# Fitting a minibinder to the strands of a Burkholderia LBP/BPI/CETP family protein

A surface built from β-strands poses two chemical problems at once: its exposed backbone needs precisely placed hydrogen-bond partners, and its nonpolar side chains need close-fitting cover. This site, on an LBP/BPI/CETP family protein from Burkholderia, also mixes in hydroxyl groups, basic residues and flanking loops. The binder is a helical protein of 69 residues.

Target sequence, possibly a single domain: MTQEKNSRFGVVPYEGPVYQAARIQPDDAVLGLDVHITARGANRSTGFHVFLRIDPAQIAPPELDFVNLPPTGIVAQVIVPLSVSTTLKYPLNVEFVTIHDARGSHRVPIERILAANAA

Starting binder: NRMSSEELVEDIERKFKEAAKKVKNEKEMEEAIVRLAKELGFNLEGPADKSQRESFREYFREVWEKAQQ

Backbone model:
Amino acid sequence: MTQEKNSRFGVVPYEGPVYQAARIQPDDAVLGLDVHITARGANRSTGFHVFLRIDPAQIAPPELDFVNLPPTGIVAQVIVPLSVSTTLKYPLNVEFVTIHDARGSHRVPIERILAANAA
Amino acid sequence: NRMSSEELVEDIERKFKEAAKKVKNEKEMEEAIVRLAKELGFNLEGPADKSQRESFREYFREVWEKAQQ
Repeated sequence: MTQEKNSRFGVVPYEGPVYQAARIQPDDAVLGLDVHITARGANRSTGFHVFLRIDPAQIAPPELDFVNLPPTGIVAQVIVPLSVSTTLKYPLNVEFVTIHDARGSHRVPIERILAANAA
Repeated sequence: NRMSSEELVEDIERKFKEAAKKVKNEKEMEEAIVRLAKELGFNLEGPADKSQRESFREYFREVWEKAQQ
């Protein structure tokens, strides 16, 4: 019964998504290639499933797709927040994560956060 | 890598349905989920990915349950 799919990435959310990317560096920064990537927003009902999908065709550096899968069954028609995160390894010279969604491609700057200071 | 919008989401939904049809029990479900995640490019292994892994499993089970009807 889906009314329609609004993009190749599923249904466009009610709000967002808004992305953040942060390189979490332990005190041993030589080993800290991990970048924590989050997407936040809202959907117009319960029952959606949101993902940050790794684009298998893009490996240097990896790129992500934001995917918002429509519900499969009965839902409550209320606005619900969405949040999804993933961690990927990026060389230290990479300054942006590229994320694709229904609005296009977004270059999300990678911020640095020291793990010892994240308390 | 330059799939149309309908091709990407439809491909994901179809692959979930195909994988779910082959699952007969909970043990097989976890193996199928891991295999499908790798095939589709979903990273489910890190501590930051816990909610994504849980949502992936929930969606897979929803698809599997509808296939039983």

Nothing here is measured: the structures are predictions, and each outcome reflects how a model scores the interface. Every mutant is compared with the parent sequence, the best design up to that point. Residues belong to the binder unless marked as the target's.

## 1. L40I and Y59F

Together, L40I and Y59F are predicted to diminish binding sharply. In the parent sequence, the backbone of L40 in helix 2 hydrogen-bonds to target R53, while Y59 in helix 3 lies against target H49, L69 and T72. The mutant cannot be placed reliably on the target. Either β-branching in a helix or loss of the tyrosine hydroxyl could be responsible.

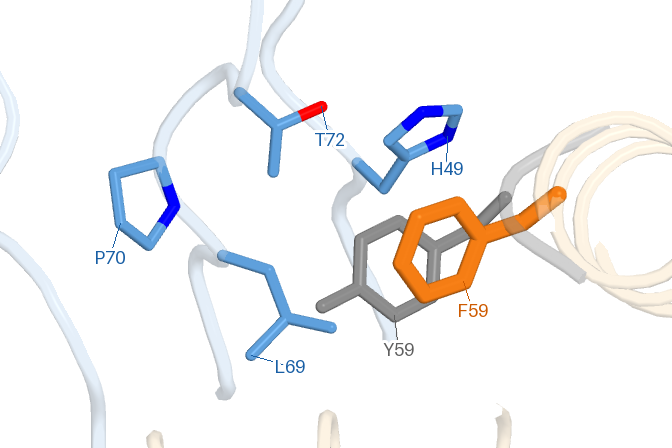
Y59F beside target H49, L69, P70 and T72, with the old side chain gray, the new one orange and target residues blue. In every panel, a dashed line is a polar contact in that particular model; the text goes by what most predictions agree on, which may be fewer bonds.

## 2. I12M

I12M is superior by the score and becomes the parent sequence. Isoleucine at this helix 1 position rests on target V67, whereas methionine reaches target F51 and L69. A longer, unbranched side chain probably fits this nonpolar patch better. Nearby, V9 switches its backbone hydrogen bond from target R8 to target S7.

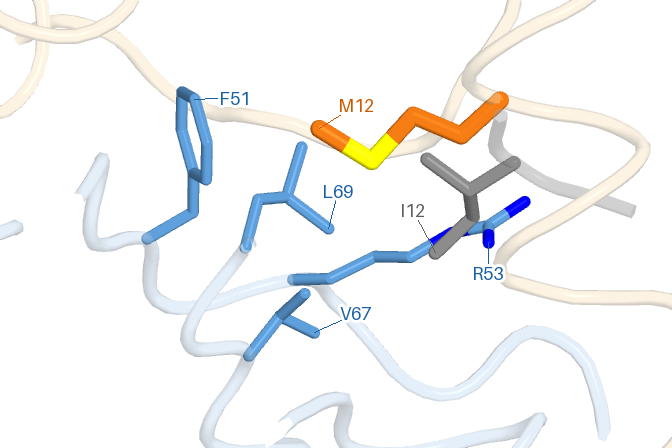
I12M with target F51, R53, V67 and L69.

## 3. E10K

For E10K the predicted effect is negative. Both side chains at this helix 1 position only graze target S7, so contacts do not explain the result. Reversing the charge may be unfavorable near the target's basic N-terminal loop.

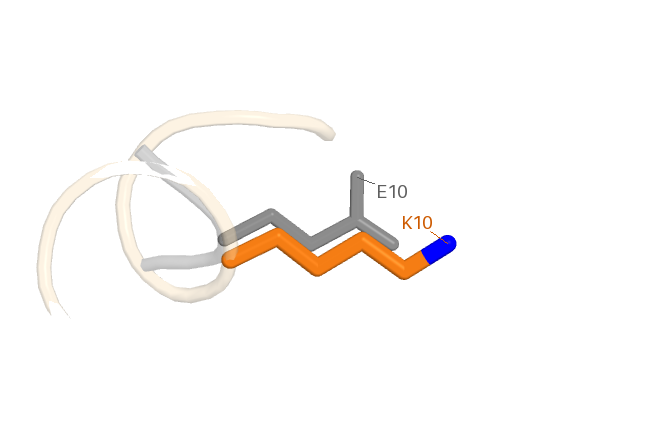
E10K, with no target residue close enough to be drawn.

## 4. E62N

With E62N, the binder is much less likely to bind, by the model. From helix 3, glutamate hydrogen-bonds to both target H49 and T72; asparagine, shorter and neutral, hardly reaches either. M12 also loses contact with target F51. The two bonds appear to need glutamate's reach, its charge or both.

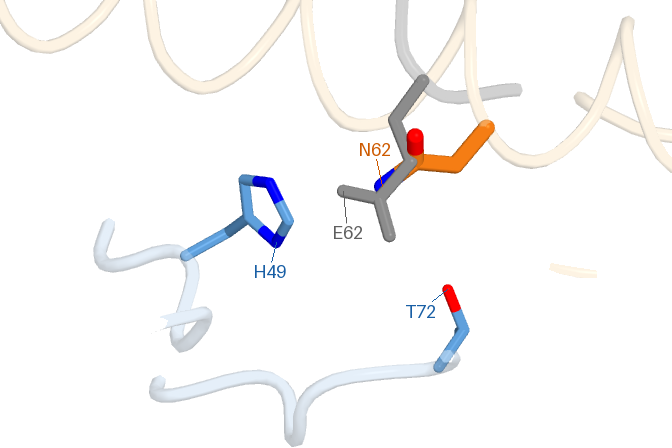
E62N with target H49 and T72.

## 5. E6H and S51H

The mutant carrying E6H and S51H is inferior by the score. The backbone of loop residue E6 hydrogen-bonds to target S7, but histidine there makes no lasting contact. In helix 3, position 51 stays peripheral, brushing target S85 as serine and target S83 and V84 as histidine. The lost bond is a plausible cause, though the edits cannot be separated.

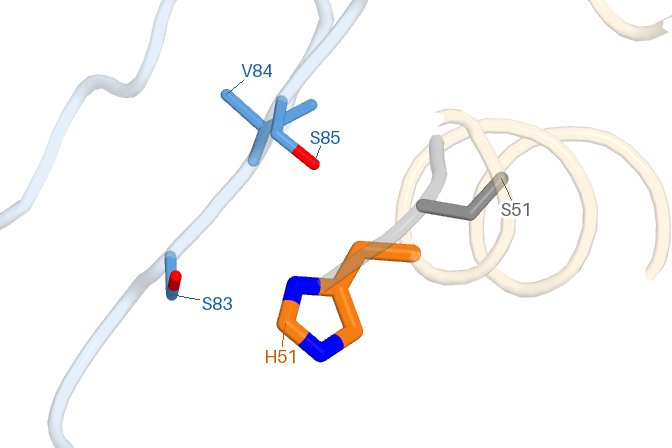
S51H with target S83, V84 and S85.

## 6. E45M and E62D

Combining E45M with E62D has a strongly negative predicted effect. Loop residue E45 skims target S85, T86 and T87, and methionine keeps no steady contact. D62 retains the charge and the bond to target H49 but loses target T72. That suggests length matters at position 62, although E45M may share the blame.

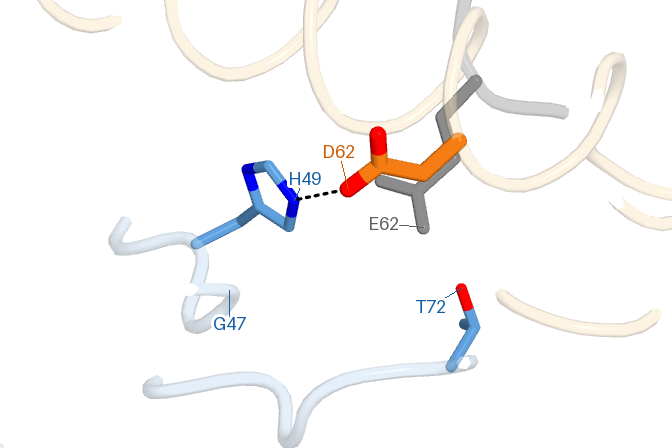
E62D with target G47, H49 and T72.

## 7. N43K

N43K is predicted to boost binding and is carried forward. This loop asparagine hydrogen-bonds to the backbone of target T87 and, through its own backbone, to target T86. Lysine keeps the first bond, gives up the second and lies against target L88, where its methylene groups probably supply useful nonpolar cover. Elsewhere, S5 gains a hydrogen bond to target R53 and L8 settles on target V67.

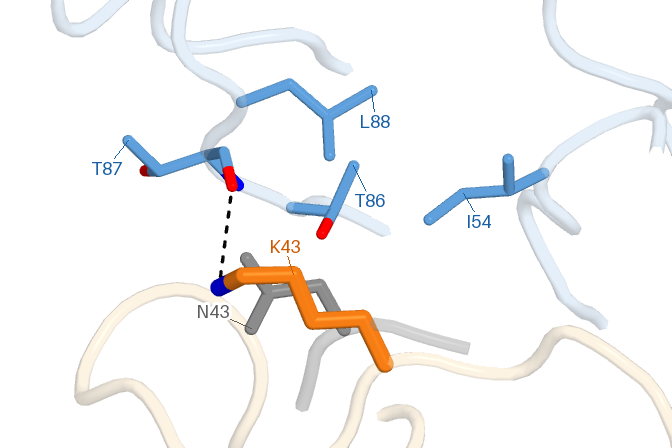
N43K with target I54, T86, T87 and L88.

## 8. F42Y

By the score, F42Y is far inferior. Loop residue F42 sits against target F51 and R53, and tyrosine keeps both while adding target L52. However, S5 loses its bond to target R53, L8 leaves target V67, and R2 loses a bond to the backbone of target P56. The added hydroxyl may be hard to accommodate without displacing the binder's N-terminal segment.

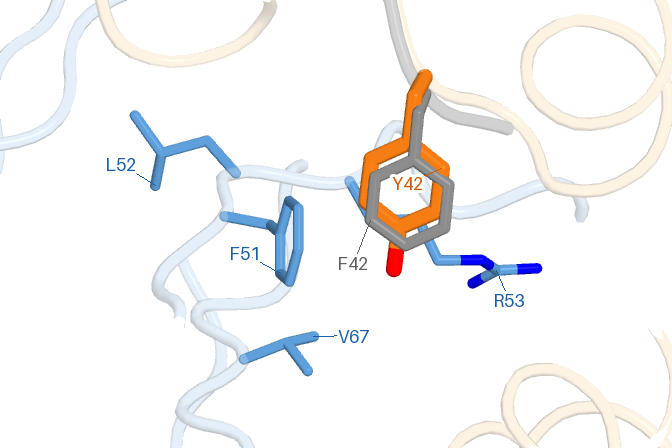
F42Y with target F51, L52, R53 and V67.

## 9. S51K

S51K leaves predicted binding about the same and is not adopted. Serine lightly touches target S83, V84 and S85, and lysine just grazes target S83, as suits a position at the rim. The bond from R2 to target P56 disappears here too, so it seems dispensable.

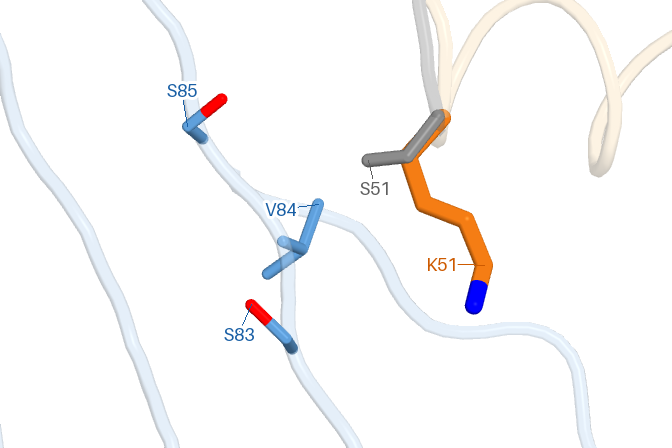
S51K with target S83, V84 and S85.

## 10. F56W

The model finds F56W far less likely to bind. Both rings at this helix 3 position contact target F51, but with tryptophan Y59 loses target T72 and Q52 gains a bond to the backbone of target S85. These shifts explain little by themselves; the larger indole may simply crowd the space beside target F51.

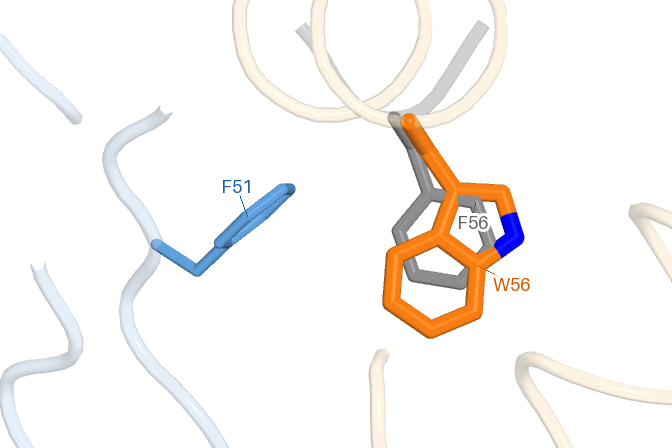
F56W with target F51.

## 11. E6P

E6P is predicted to diminish binding. Proline keeps the backbone hydrogen bond to target S7 and adds one to target R8, while S5 stops resting on that arginine. An extra bond evidently guarantees nothing. Since proline and histidine both remove an acid near target R8, lost charge is one possible explanation.

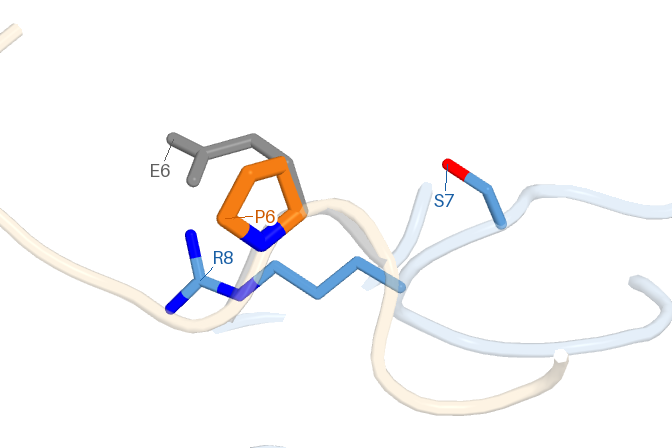
E6P with target S7 and R8.

## 12. E6D and S51E

With E6D and S51E the score is essentially unchanged, and the parent sequence stands. Aspartate preserves both the negative charge and the backbone bond to target S7, consistent with a preference for an acid at position 6. Glutamate at 51, like serine, only skirts target S83, V84 and S85.

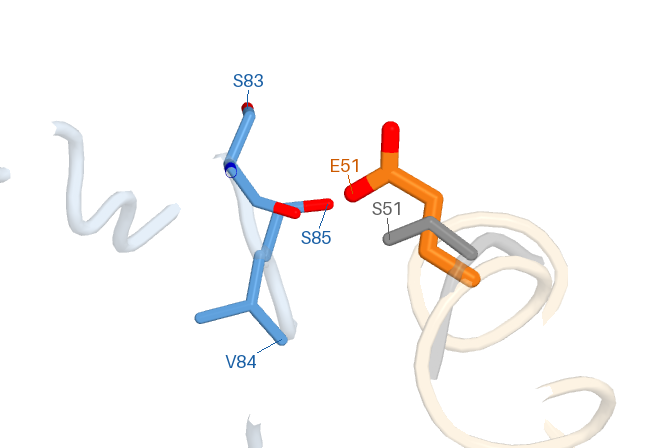
S51E with target S83, V84 and S85.

## 13. L8M and E13P

The predicted effect of L8M with E13P is severely negative. L8 fits against target R53 and V67 and shares a backbone hydrogen bond with target S7; methionine merely brushes target R53 and P56. Proline removes the salt bridge from E13 to target K5, and neighboring bonds from S5 and E6 also vanish. Proline may distort helix 1, but neither edit is tested alone.

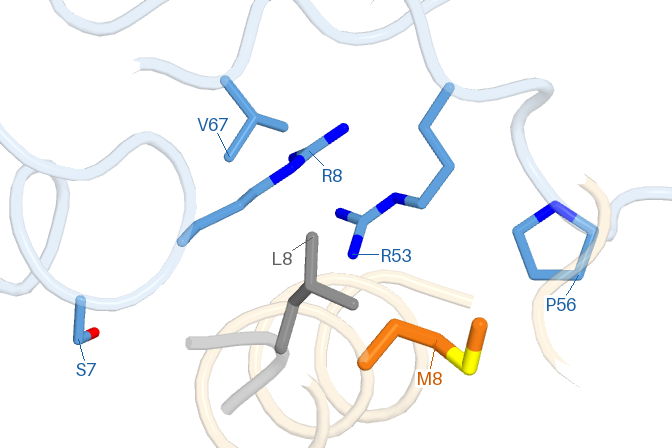
L8M with target S7, R8, R53, P56 and V67.

## 14. K43G and E62K

K43G and E62K together are predicted to diminish binding drastically, and no trustworthy complex emerges. Glycine removes the side chain that covers target L88, while lysine replaces the carboxylate that bonds to target H49 and T72 with a positive group. Either change could plausibly unseat the binder.

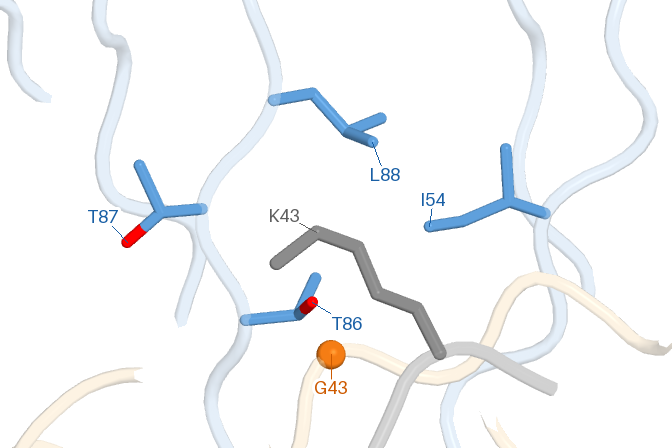
K43G with target I54, T86, T87 and L88.

## 15. S51K and F56M

With S51K and F56M, the binder is more likely to bind, by the model, and both edits are kept. K51 now rests on target S83, beyond the light touch of serine, and M56 takes over the contact with target F51. E10 also closes in on target S7. Because S51K alone makes little difference to the same parent sequence, the gain probably comes from F56M or from the pairing. Flexible methionine may fit where tryptophan appears too bulky.

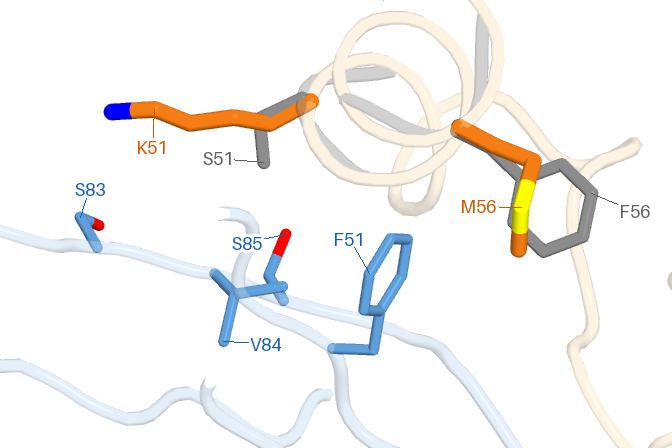
S51K and F56M with target F51, S83, V84 and S85.

## 16. G41K and A48Q

The pair G41K and A48Q proves inferior by the score. In the loop, K41 keeps glycine's backbone hydrogen bond with target I54 and adds contact with target P56. In helix 3, A48 has a backbone bond to target S85 and sits on target T86; glutamine trades both for contact with target T87. Losing that close approach may be the cost, or the loop may need glycine's flexibility.

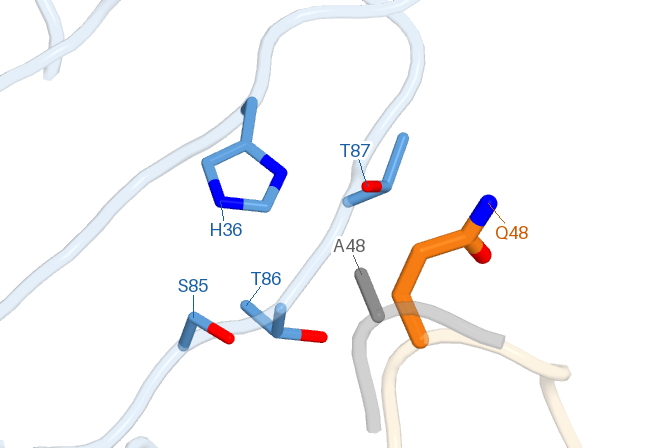
A48Q with target H36, S85, T86 and T87.

## What this target wants

The best design is mutant 15, carrying I12M, N43K, S51K and F56M. It is far superior to the start by the score, and its interface is predicted with confidence.

Final binder: NRMSSEELVEDMERKFKEAAKKVKNEKEMEEAIVRLAKELGFKLEGPADKKQRESMREYFREVWEKAQQ

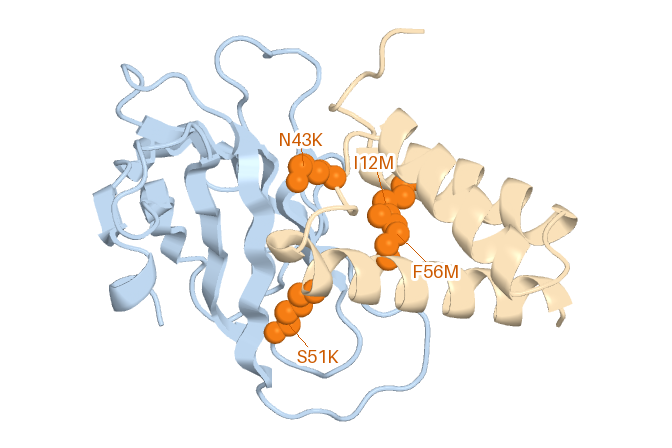
The final complex, with the target pale blue, the binder pale orange and side chains that differ from the start as orange spheres.

The predictions favor adaptable nonpolar cover for target F51, V67 and L69. Methionine suits positions 12 and 56, alongside L8, F42 and Y59. Enlarging the aromatic side chains is disfavored, whether with tyrosine at 42 or tryptophan at 56.

Around that patch, the model favors a full-length glutamate at 62 to bridge target H49 and T72, and lysine at 43 to cover target L88 while bonding to the backbone of target T87. Acids at 6, 10 and 13 appear to suit the target's basic N-terminal loop, whereas position 51 tolerates either charge.

Backbone hydrogen bonds from L40, G41 and A48 secure the modelled binder along the strands. These residues, like L8, E13 and Y59, change only in paired edits, so keeping them is a precaution. The predictions also argue against proline at 6, and against shortening or reversing the acid at 62.